# Nanobody variants against the ribosomal processing protease Prp

The target is the ribosomal processing cysteine protease Prp from Lachnospiraceae: MIDVIAFAKNGKYTGLKVSGHAGFDENGRDIVCAAVSVLTLNLANSIEHFCDDDFSVDSSDGFFHLILQDRSEKSGVLLDSCILGLMDIGEEYGDFIKINLQEVK

The starting binder is a nanobody (VHH): QVQLVESGGGLVQAGGSLRLSCAASGFTHDDYQINWFRRAPGKEREFVAAIIFKIGNTFYTDSVQGRFTISRDHAKNTVSLQMNSLRPEDTAVYYCAARDLRSLSDKEYWGQGTRVTVSA

A model of the two together, with the target as the first chain:
């Protein structure tokens, strides 16, 4: 199962943590893992490419953690778009991905 | 043009319940987020709860988690905040605010607020 935590400050997303292994129990059916991986990779690459924001990203096998230091309009839209995509996956593949939203200080 | 109107505020004793409502109009789509904020006398506005109207996902500030429930009504285009186990520190003016999730801007549309007073 993939675990997603979307972090928000004052109702606006500021970070994302994605962890867990897609589907080794479902060998050859890893479309959920592939979709999640593309969304998270595209998020990090798009912020780096289109934004001047300071942000942190930590990525390894089965782990992705991104935090915006300051949410700009551009980085905010990109993060919101990624989280919307993850929620859409969760609507269709809810047995394989769990999404929690968390307000942080 | 987007307009938000809050209702349901009032005076209640500690431990009691209130239900706030936020009526939204002027959106041409359902891809928006409704936030509740509150402002206590002499304090800064603080986030209370949010709902993503299209998909129903919710999140809350820690101090209201388990006591407040935000929900939506698609037919009436409204969002409600059910406030249970109210405490005197919940006394504030409560505002709903909306973000258009299709917009590139973080602009928020605000209601005028509804007053909640929780007596000891």
């Amino acid at each position: 199962m993939i675990d997603v935590i979307a972090f928000a400050k004052n109702g606006k997303y500021t970070g994302l943590k994605v962890s867990g292994h897609a589907g080794f129990d479902e060998n050859g059916r890893d479309i959920v893992c592939a979709a999640v991986s593309v969304l998270t990779l595209n998020l990090a690459n798009s912020i780096e490419h289109f934004c001047d924001d300071d942000f942190s990203v930590d990525s390894s096998d089965g782990f992705f953690h991104l935090i915006l230091q300051d949410r700009s309009e551009k980085s905010g839209v990109l993060l919101d778009s990624c989280i919307l995509g993850l929620m859409d996956i969760g609507e269709e593949y809810g047995d394989f991905i769990k999404i929690n939203l968390q307000e942080v200080k | 043009q987007v307009q938000l109107v809050e209702s349901g505020g009032g005076l209640v004793q500690a431990g009691g319940s209130l239900r706030l409502s936020c009526a939204a109009s002027g959106f041409t789509h359902d891809d928006y987020q409704i936030n509740w904020f509150r402002r206590a006398p002499g304090k800064e506005r603080e986030f209370v709860a949010a709902i993503i109207f299209k998909i129903g996902n919710t999140f809350y500030t820690d101090s209201v988690q388990g006591r407040f429930t935000i929900s939506r009504d698609h037919a009436k285009n409204t969002v409600s905040l059910q406030m249970n186990s109210l405490r005197p520190e919940d006394t504030a003016v409560y505002y709903c605010a909306a973000r258009d999730l299709r917009s590139l801007s973080d602009k928020e549309y605000w209601g005028q607020g509804t007053r909640v007073t929780v007596s000891a």

The site spans a helical face of the target, bearing Val77, Asp80, Leu84, Met87, Asp88 and Glu91, strand residues including Lys12, Tyr13 and Leu101, and loop residues including Asn10, Gly11 and Arg71. The binder's CDR2 loop covers target Met87 and Leu101, while its CDR3 meets Lys12, Arg71 and Asp80. Numbering is sequential along each chain and follows no antibody scheme.

All structures and outcomes here are computed, and none is confirmed by experiment. Each mutant is made from the best design so far, the incumbent, and its replacement is kept only if it comes out ahead.

## 1. Ile52→Phe

Ile52→Phe in CDR2 makes predicted affinity much lower. Isoleucine rests against target Met87 and Leu101, whereas the mutant cannot be placed reliably. Both side chains are hydrophobic, so the ring's size or shape is the likely difficulty.

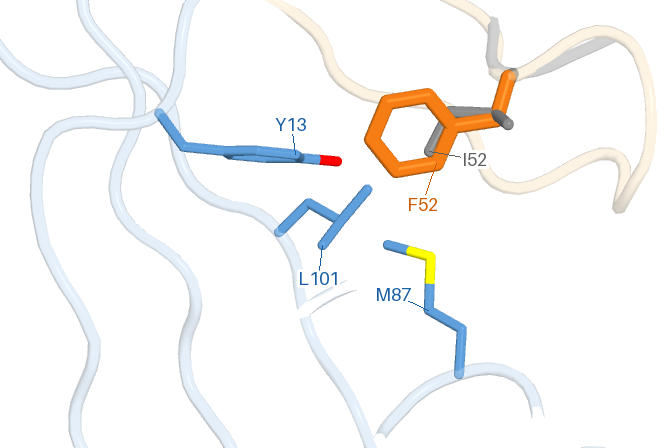
Ile52→Phe is overlaid on the incumbent's pose, with the old side chain gray, the new one orange, and target Tyr13, Met87 and Leu101 blue. Dashes in these pictures mark polar contacts in a single prediction; the discussion ignores those that don't recur across predictions.

## 2. Leu104→Phe

In CDR3, Leu104→Phe is expected to hurt binding. Leucine only grazes target Glu73 and Val77, and with phenylalanine the binding arrangement becomes uncertain. This edge of the interface may accommodate a rigid ring poorly.

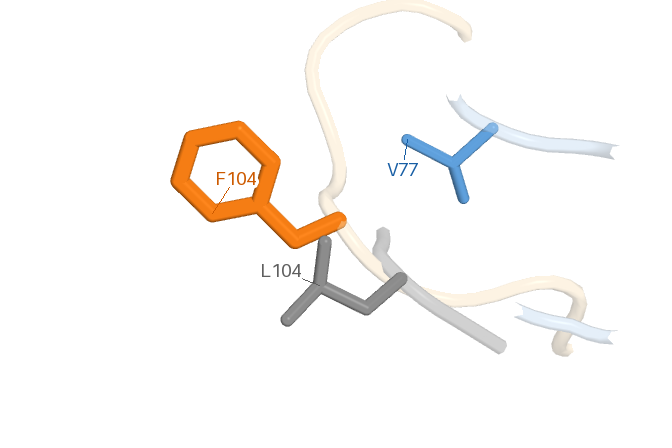
Leu104→Phe is shown beside target Val77.

## 3. Gln33→Pro

The CDR1 mutant Gln33→Pro comes out far behind in the prediction. Glutamine hydrogen-bonds to the backbone of target Gly11; the proline mutant yields no dependable complex. Proline cannot donate that bond and may also distort the binder's backbone.

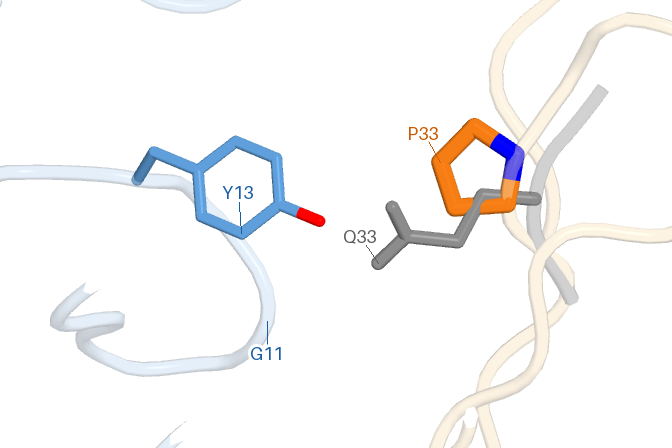
Gln33→Pro is overlaid on the incumbent's pose near target Gly11 and Tyr13.

## 4. Asp106→Ser

Predicted binding is greatly reduced by Asp106→Ser in CDR3. Aspartate lies against target Lys12 and forms a salt bridge with Arg71, despite the nearby negative charge of Asp80. The mutant's placement is uncertain, suggesting that the bridge is worth more than any relief from repulsion.

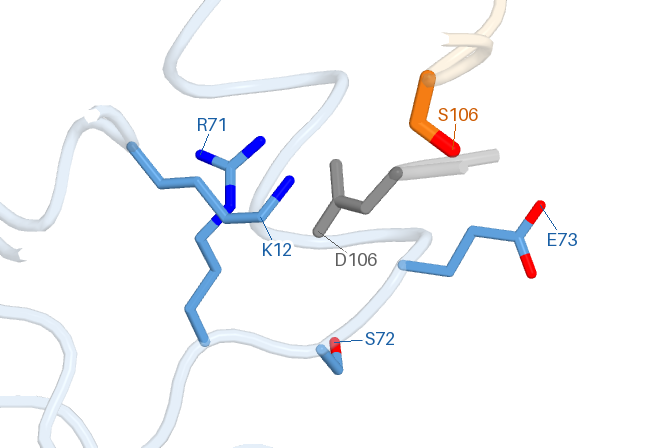
Asp106→Ser appears with target Lys12, Arg71, Ser72 and Glu73.

## 5. Leu104→Lys

Leu104→Lys in CDR3 is predicted to impair binding severely. Leucine's light contact with target Glu73 and Val77 gives way to an unresolved interface. Lysine could in principle pair with the glutamate, but putting a charge beside the nonpolar valine may cost more.

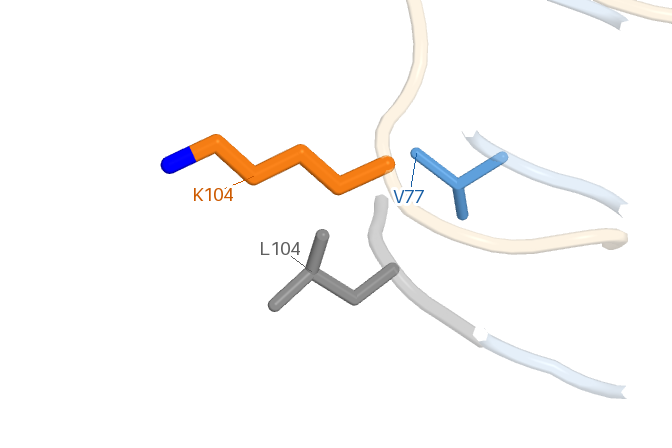
Leu104→Lys is drawn next to target Val77.

## 6. Thr58→Ile

With Thr58→Ile in CDR2, predicted affinity is much lower. Threonine merely brushes target Leu101, and the mutant has no trustworthy orientation on the target. So faint a contact does not explain the size of the loss.

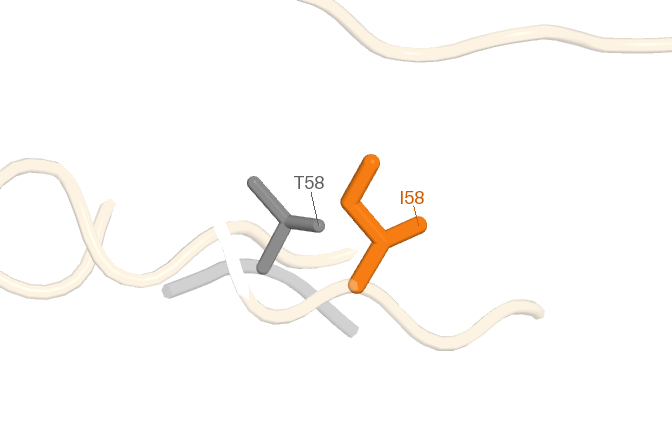
Thr58→Ile is shown with no target residue close enough to draw.

## 7. Asn57→Ser

Asn57→Ser, also in CDR2, is expected to hurt binding badly. Asparagine sits against target Leu101, while the serine mutant cannot be positioned with confidence. Serine remains polar but may be too short to maintain the contact.

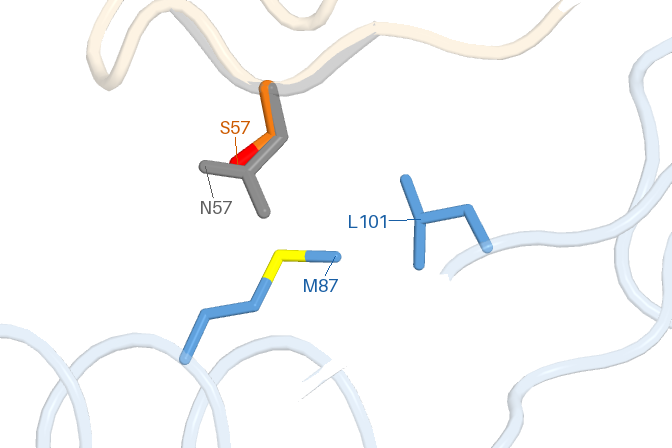
Asn57→Ser is overlaid on the incumbent's pose beside target Met87 and Leu101.

## 8. Lys54→Arg

Predicted binding is greatly improved by Lys54→Arg in CDR2. Lysine has no consistent partner, but arginine forms salt bridges with target Asp88 and Glu91. Since the charge is unchanged, the gain probably comes from the reach and breadth of the guanidinium group, which can span acids a helical turn apart.

Elsewhere, binder Gln33 now packs against target Tyr13, and binder Leu101 against target Leu84. This mutant becomes the incumbent.

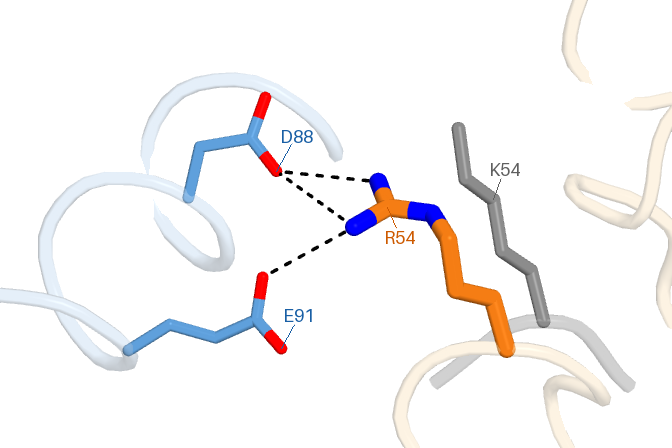
Lys54→Arg appears with target Asp88 and Glu91.

## 9. Asp106→Trp

Asp106→Trp in CDR3 falls far behind the new incumbent in the prediction. Aspartate pairs with target Arg71, and no reliable complex emerges with tryptophan. The neutral ring cannot supply a salt bridge, and its bulk probably suits this charged patch poorly.

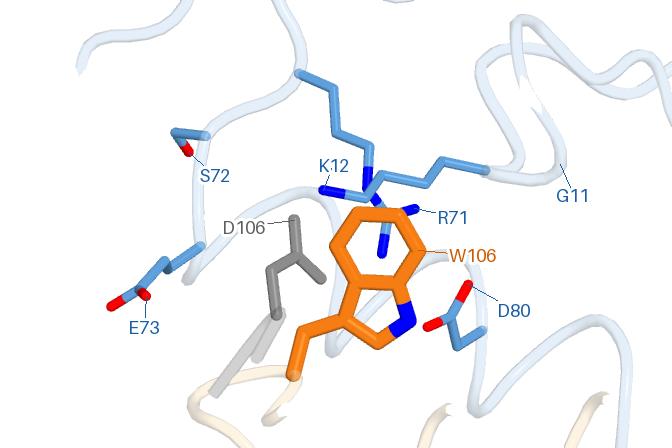
Asp106→Trp is overlaid on the incumbent's pose among target Gly11, Lys12, Arg71, Ser72, Glu73 and Asp80.

## 10. Ser105→Pro

Predicted affinity is much lower for the CDR3 mutant Ser105→Pro. Either residue only skims target Glu73, but packing is lost elsewhere: binder Gln33, Ile52 and Ile55 no longer rest against target Tyr13, Met87 and Glu91, respectively. Proline may reshape the loop and shift how the whole nanobody sits.

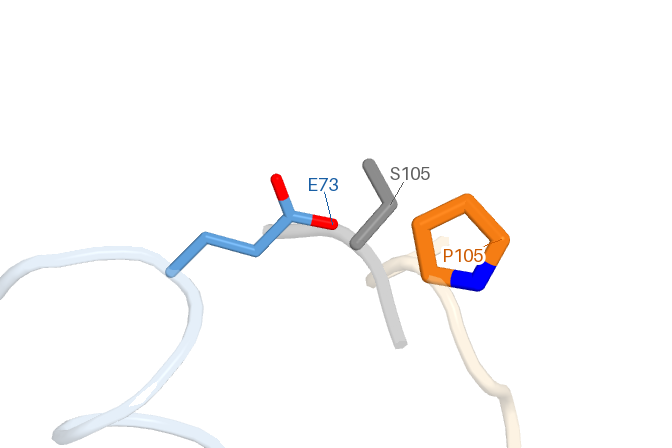
Ser105→Pro is shown beside target Glu73.

## 11. Gln33→Val

In CDR1, Gln33→Val is predicted to impair binding sharply. The incumbent's glutamine hydrogen-bonds to the target's Gly11 backbone and to Tyr13, which it also packs against. With valine the fit is uncertain, plausibly because a short, nonpolar side chain cannot make those bonds.

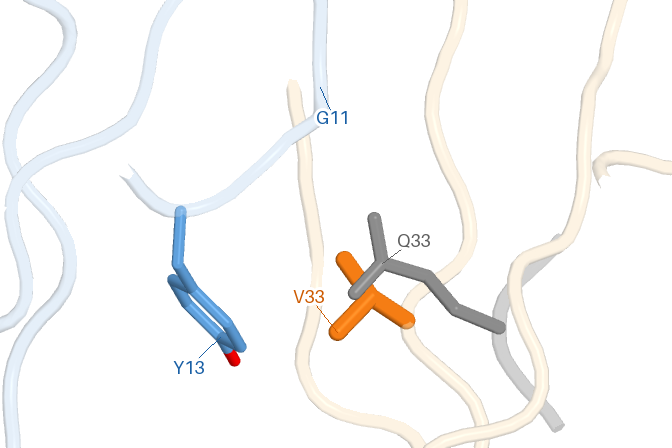
Gln33→Val is drawn with target Gly11 and Tyr13.

## 12. Ser103→Arg

Ser103→Arg in CDR3 leaves predicted binding greatly reduced. Serine lightly touches target Val77, whereas arginine finds no lasting partner. Binder Gln33 also loses its packing with target Tyr13, as does binder Leu101 with target Leu84, so the larger, charged residue may unsettle the surrounding interface.

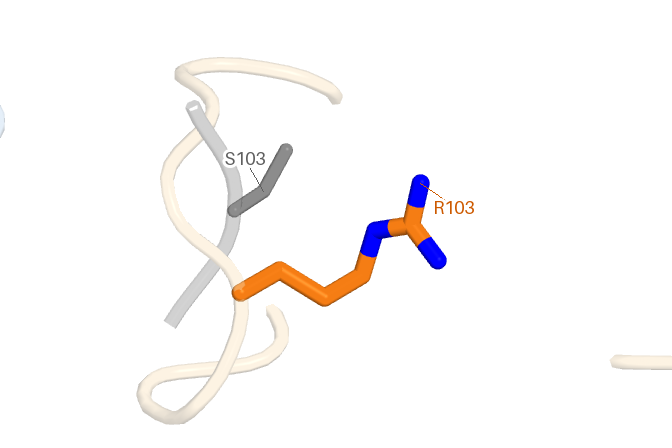
Ser103→Arg appears with no target residue within drawing distance.

## 13. Asp31→Ile

The CDR1 replacement Asp31→Ile is expected to hurt binding greatly. Aspartate lies against target Leu84. Isoleucine might seem a better match for leucine, yet it makes no stable contact, and binder Gln33 and Leu101 lose their packing with target Tyr13 and Leu84. Aspartate may help hold CDR1 in a suitable shape.

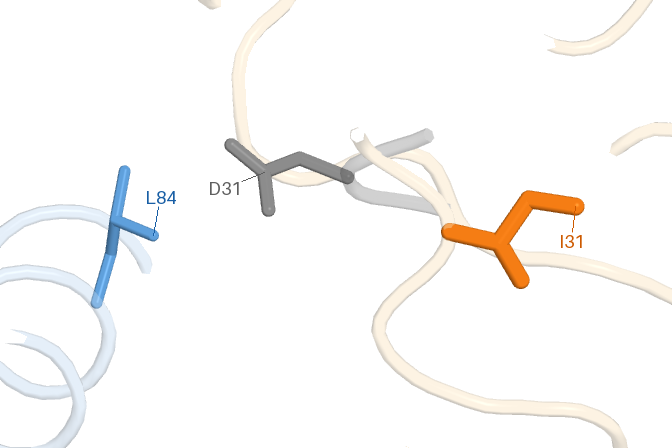
Asp31→Ile is shown with target Leu84.

## 14. Leu104→Val

Leu104→Val in CDR3 comes out behind in the prediction. In this incumbent, leucine packs against target Val77, while the shorter valine only just reaches Val77 and Glu73. Together with the phenylalanine and lysine mutants, this suggests a preference for a nonpolar side chain of leucine's length and shape.

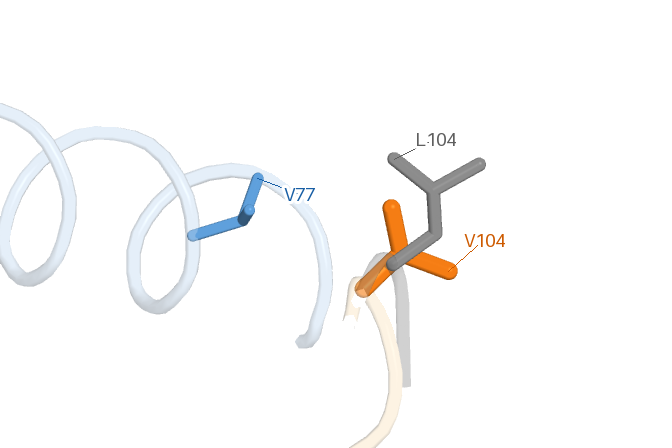
Leu104→Val is drawn beside target Val77.

## 15. Asp106→Glu

With Asp106→Glu in CDR3, predicted affinity is far lower. Aspartate bridges to target Arg71 close to Asp80, but the glutamate mutant has no well-defined placement. Charge alone appears insufficient: the extra methylene may misalign the carboxylate with the arginine or bring it nearer the target's acids.

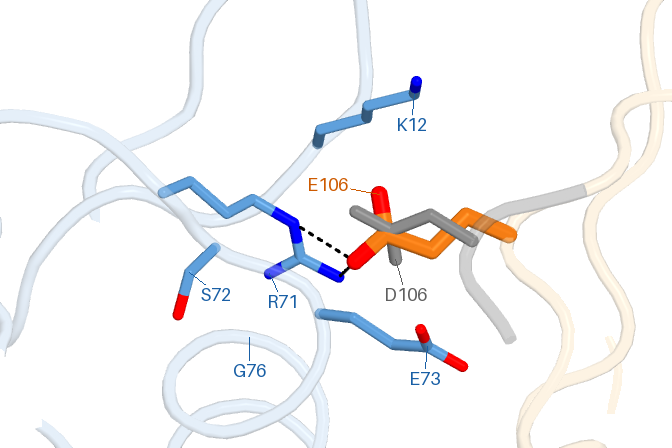
Asp106→Glu appears among target Lys12, Arg71, Ser72, Glu73 and Gly76.

## 16. Ile55→Thr

Ile55→Thr in CDR2 is predicted to improve binding. Isoleucine contacts target Met87 and Glu91, while threonine keeps only the methionine. A smaller, partly polar residue may be a better neighbor for the charged glutamate while still offering a methyl group for packing. The new incumbent carries both Arg54 and Thr55.

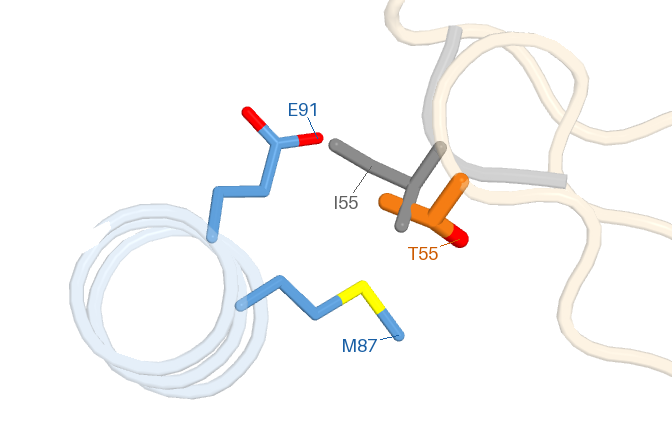
Ile55→Thr is shown with target Met87 and Glu91.

## 17. Arg54→Leu

Predicted binding is sharply reduced by Arg54→Leu in CDR2. Arginine forms salt bridges with target Asp88 and Glu91, which leucine cannot do, and the mutant's position becomes uncertain. Considered alongside the original lysine, this suggests that the acidic patch needs both arginine's charge and its geometry.

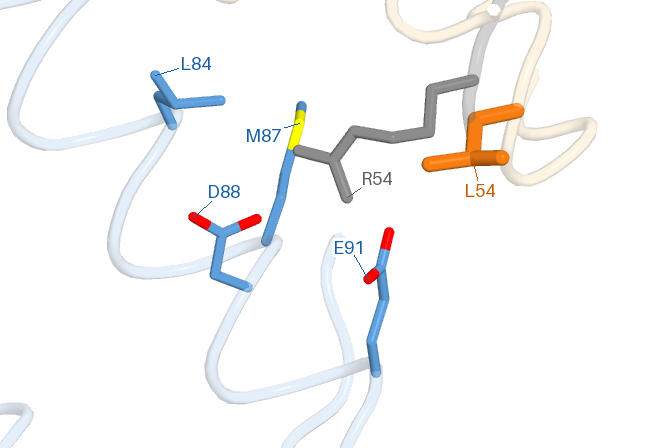
Arg54→Leu is drawn with target Leu84, Met87, Asp88 and Glu91.

## 18. Arg102→Pro

For Arg102→Pro in CDR3, predicted affinity is lower. Arginine makes only glancing contact with target Leu84, whereas proline settles against Asp80 and Ser81. However, binder Asp31 loses its packing with target Leu84, and binder Asn57 loses a hydrogen bond to the backbone of target Ile99. These distant losses appear to outweigh the local gain.

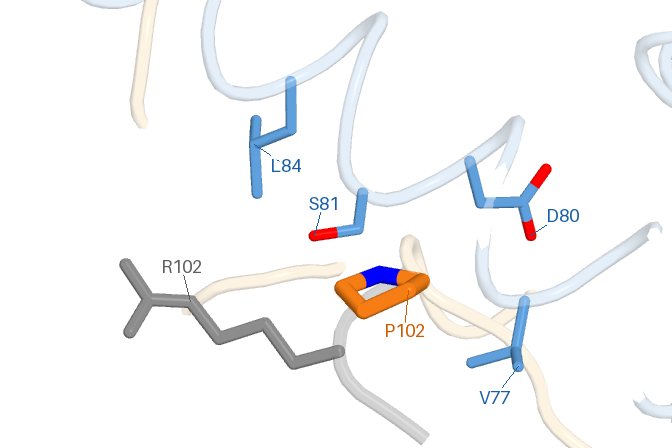
Arg102→Pro appears with target Val77, Asp80, Ser81 and Leu84.

## What the target wants from a binder

The best design carries Lys54→Arg + Ile55→Thr. Its interface is modelled with confidence, and its predicted affinity is much higher than that of the start.

Its sequence is: QVQLVESGGGLVQAGGSLRLSCAASGFTHDDYQINWFRRAPGKEREFVAAIIFRTGNTFYTDSVQGRFTISRDHAKNTVSLQMNSLRPEDTAVYYCAARDLRSLSDKEYWGQGTRVTVSA

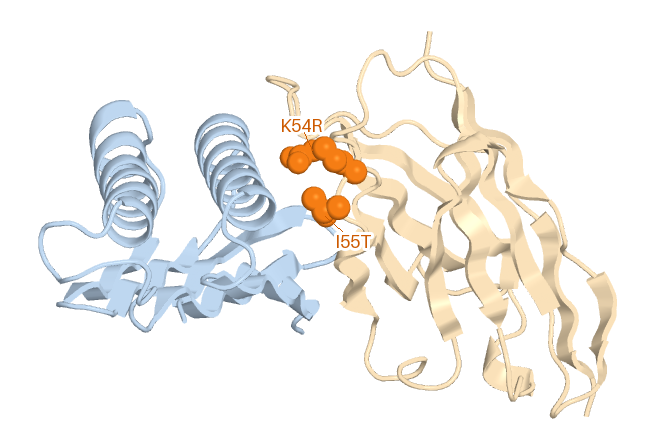
The final complex shows the target in pale blue and the binder in pale orange, with the Arg54 and Thr55 side chains as orange spheres.

The predictions favor precisely placed charges. Binder position 54 calls for arginine to meet target Asp88 and Glu91, and position 106 for aspartate to meet target Arg71. Even lysine and glutamate, their respective like-charged relatives, fare much worse. Binder Arg99 also forms a salt bridge with target Asp80, although no mutant tests it.

Around target Met87 and Leu101, the favored binder residues are the aliphatic Ile52, the small, polar Thr55, and Asn57, whose amide can hydrogen-bond to backbone. Binder Gln33 supplies the hydrogen bonds to target Gly11 and Tyr13, and binder Leu104 suits target Val77. The binder's Phe37, Phe47 and Phe59 add aromatic packing around target Asn10, Gly11 and the adjoining strands, but remain untested.

The predictions argue against aromatic rings at binder positions 52, 104 and 106, shorter side chains at 33, 57 and 104, positive charge at 103 and 104, isoleucine at 31 and 58, and proline at 33, 102 and 105. They also favor caution at positions that scarcely meet the target, because a replacement there can cost contacts elsewhere in the interface.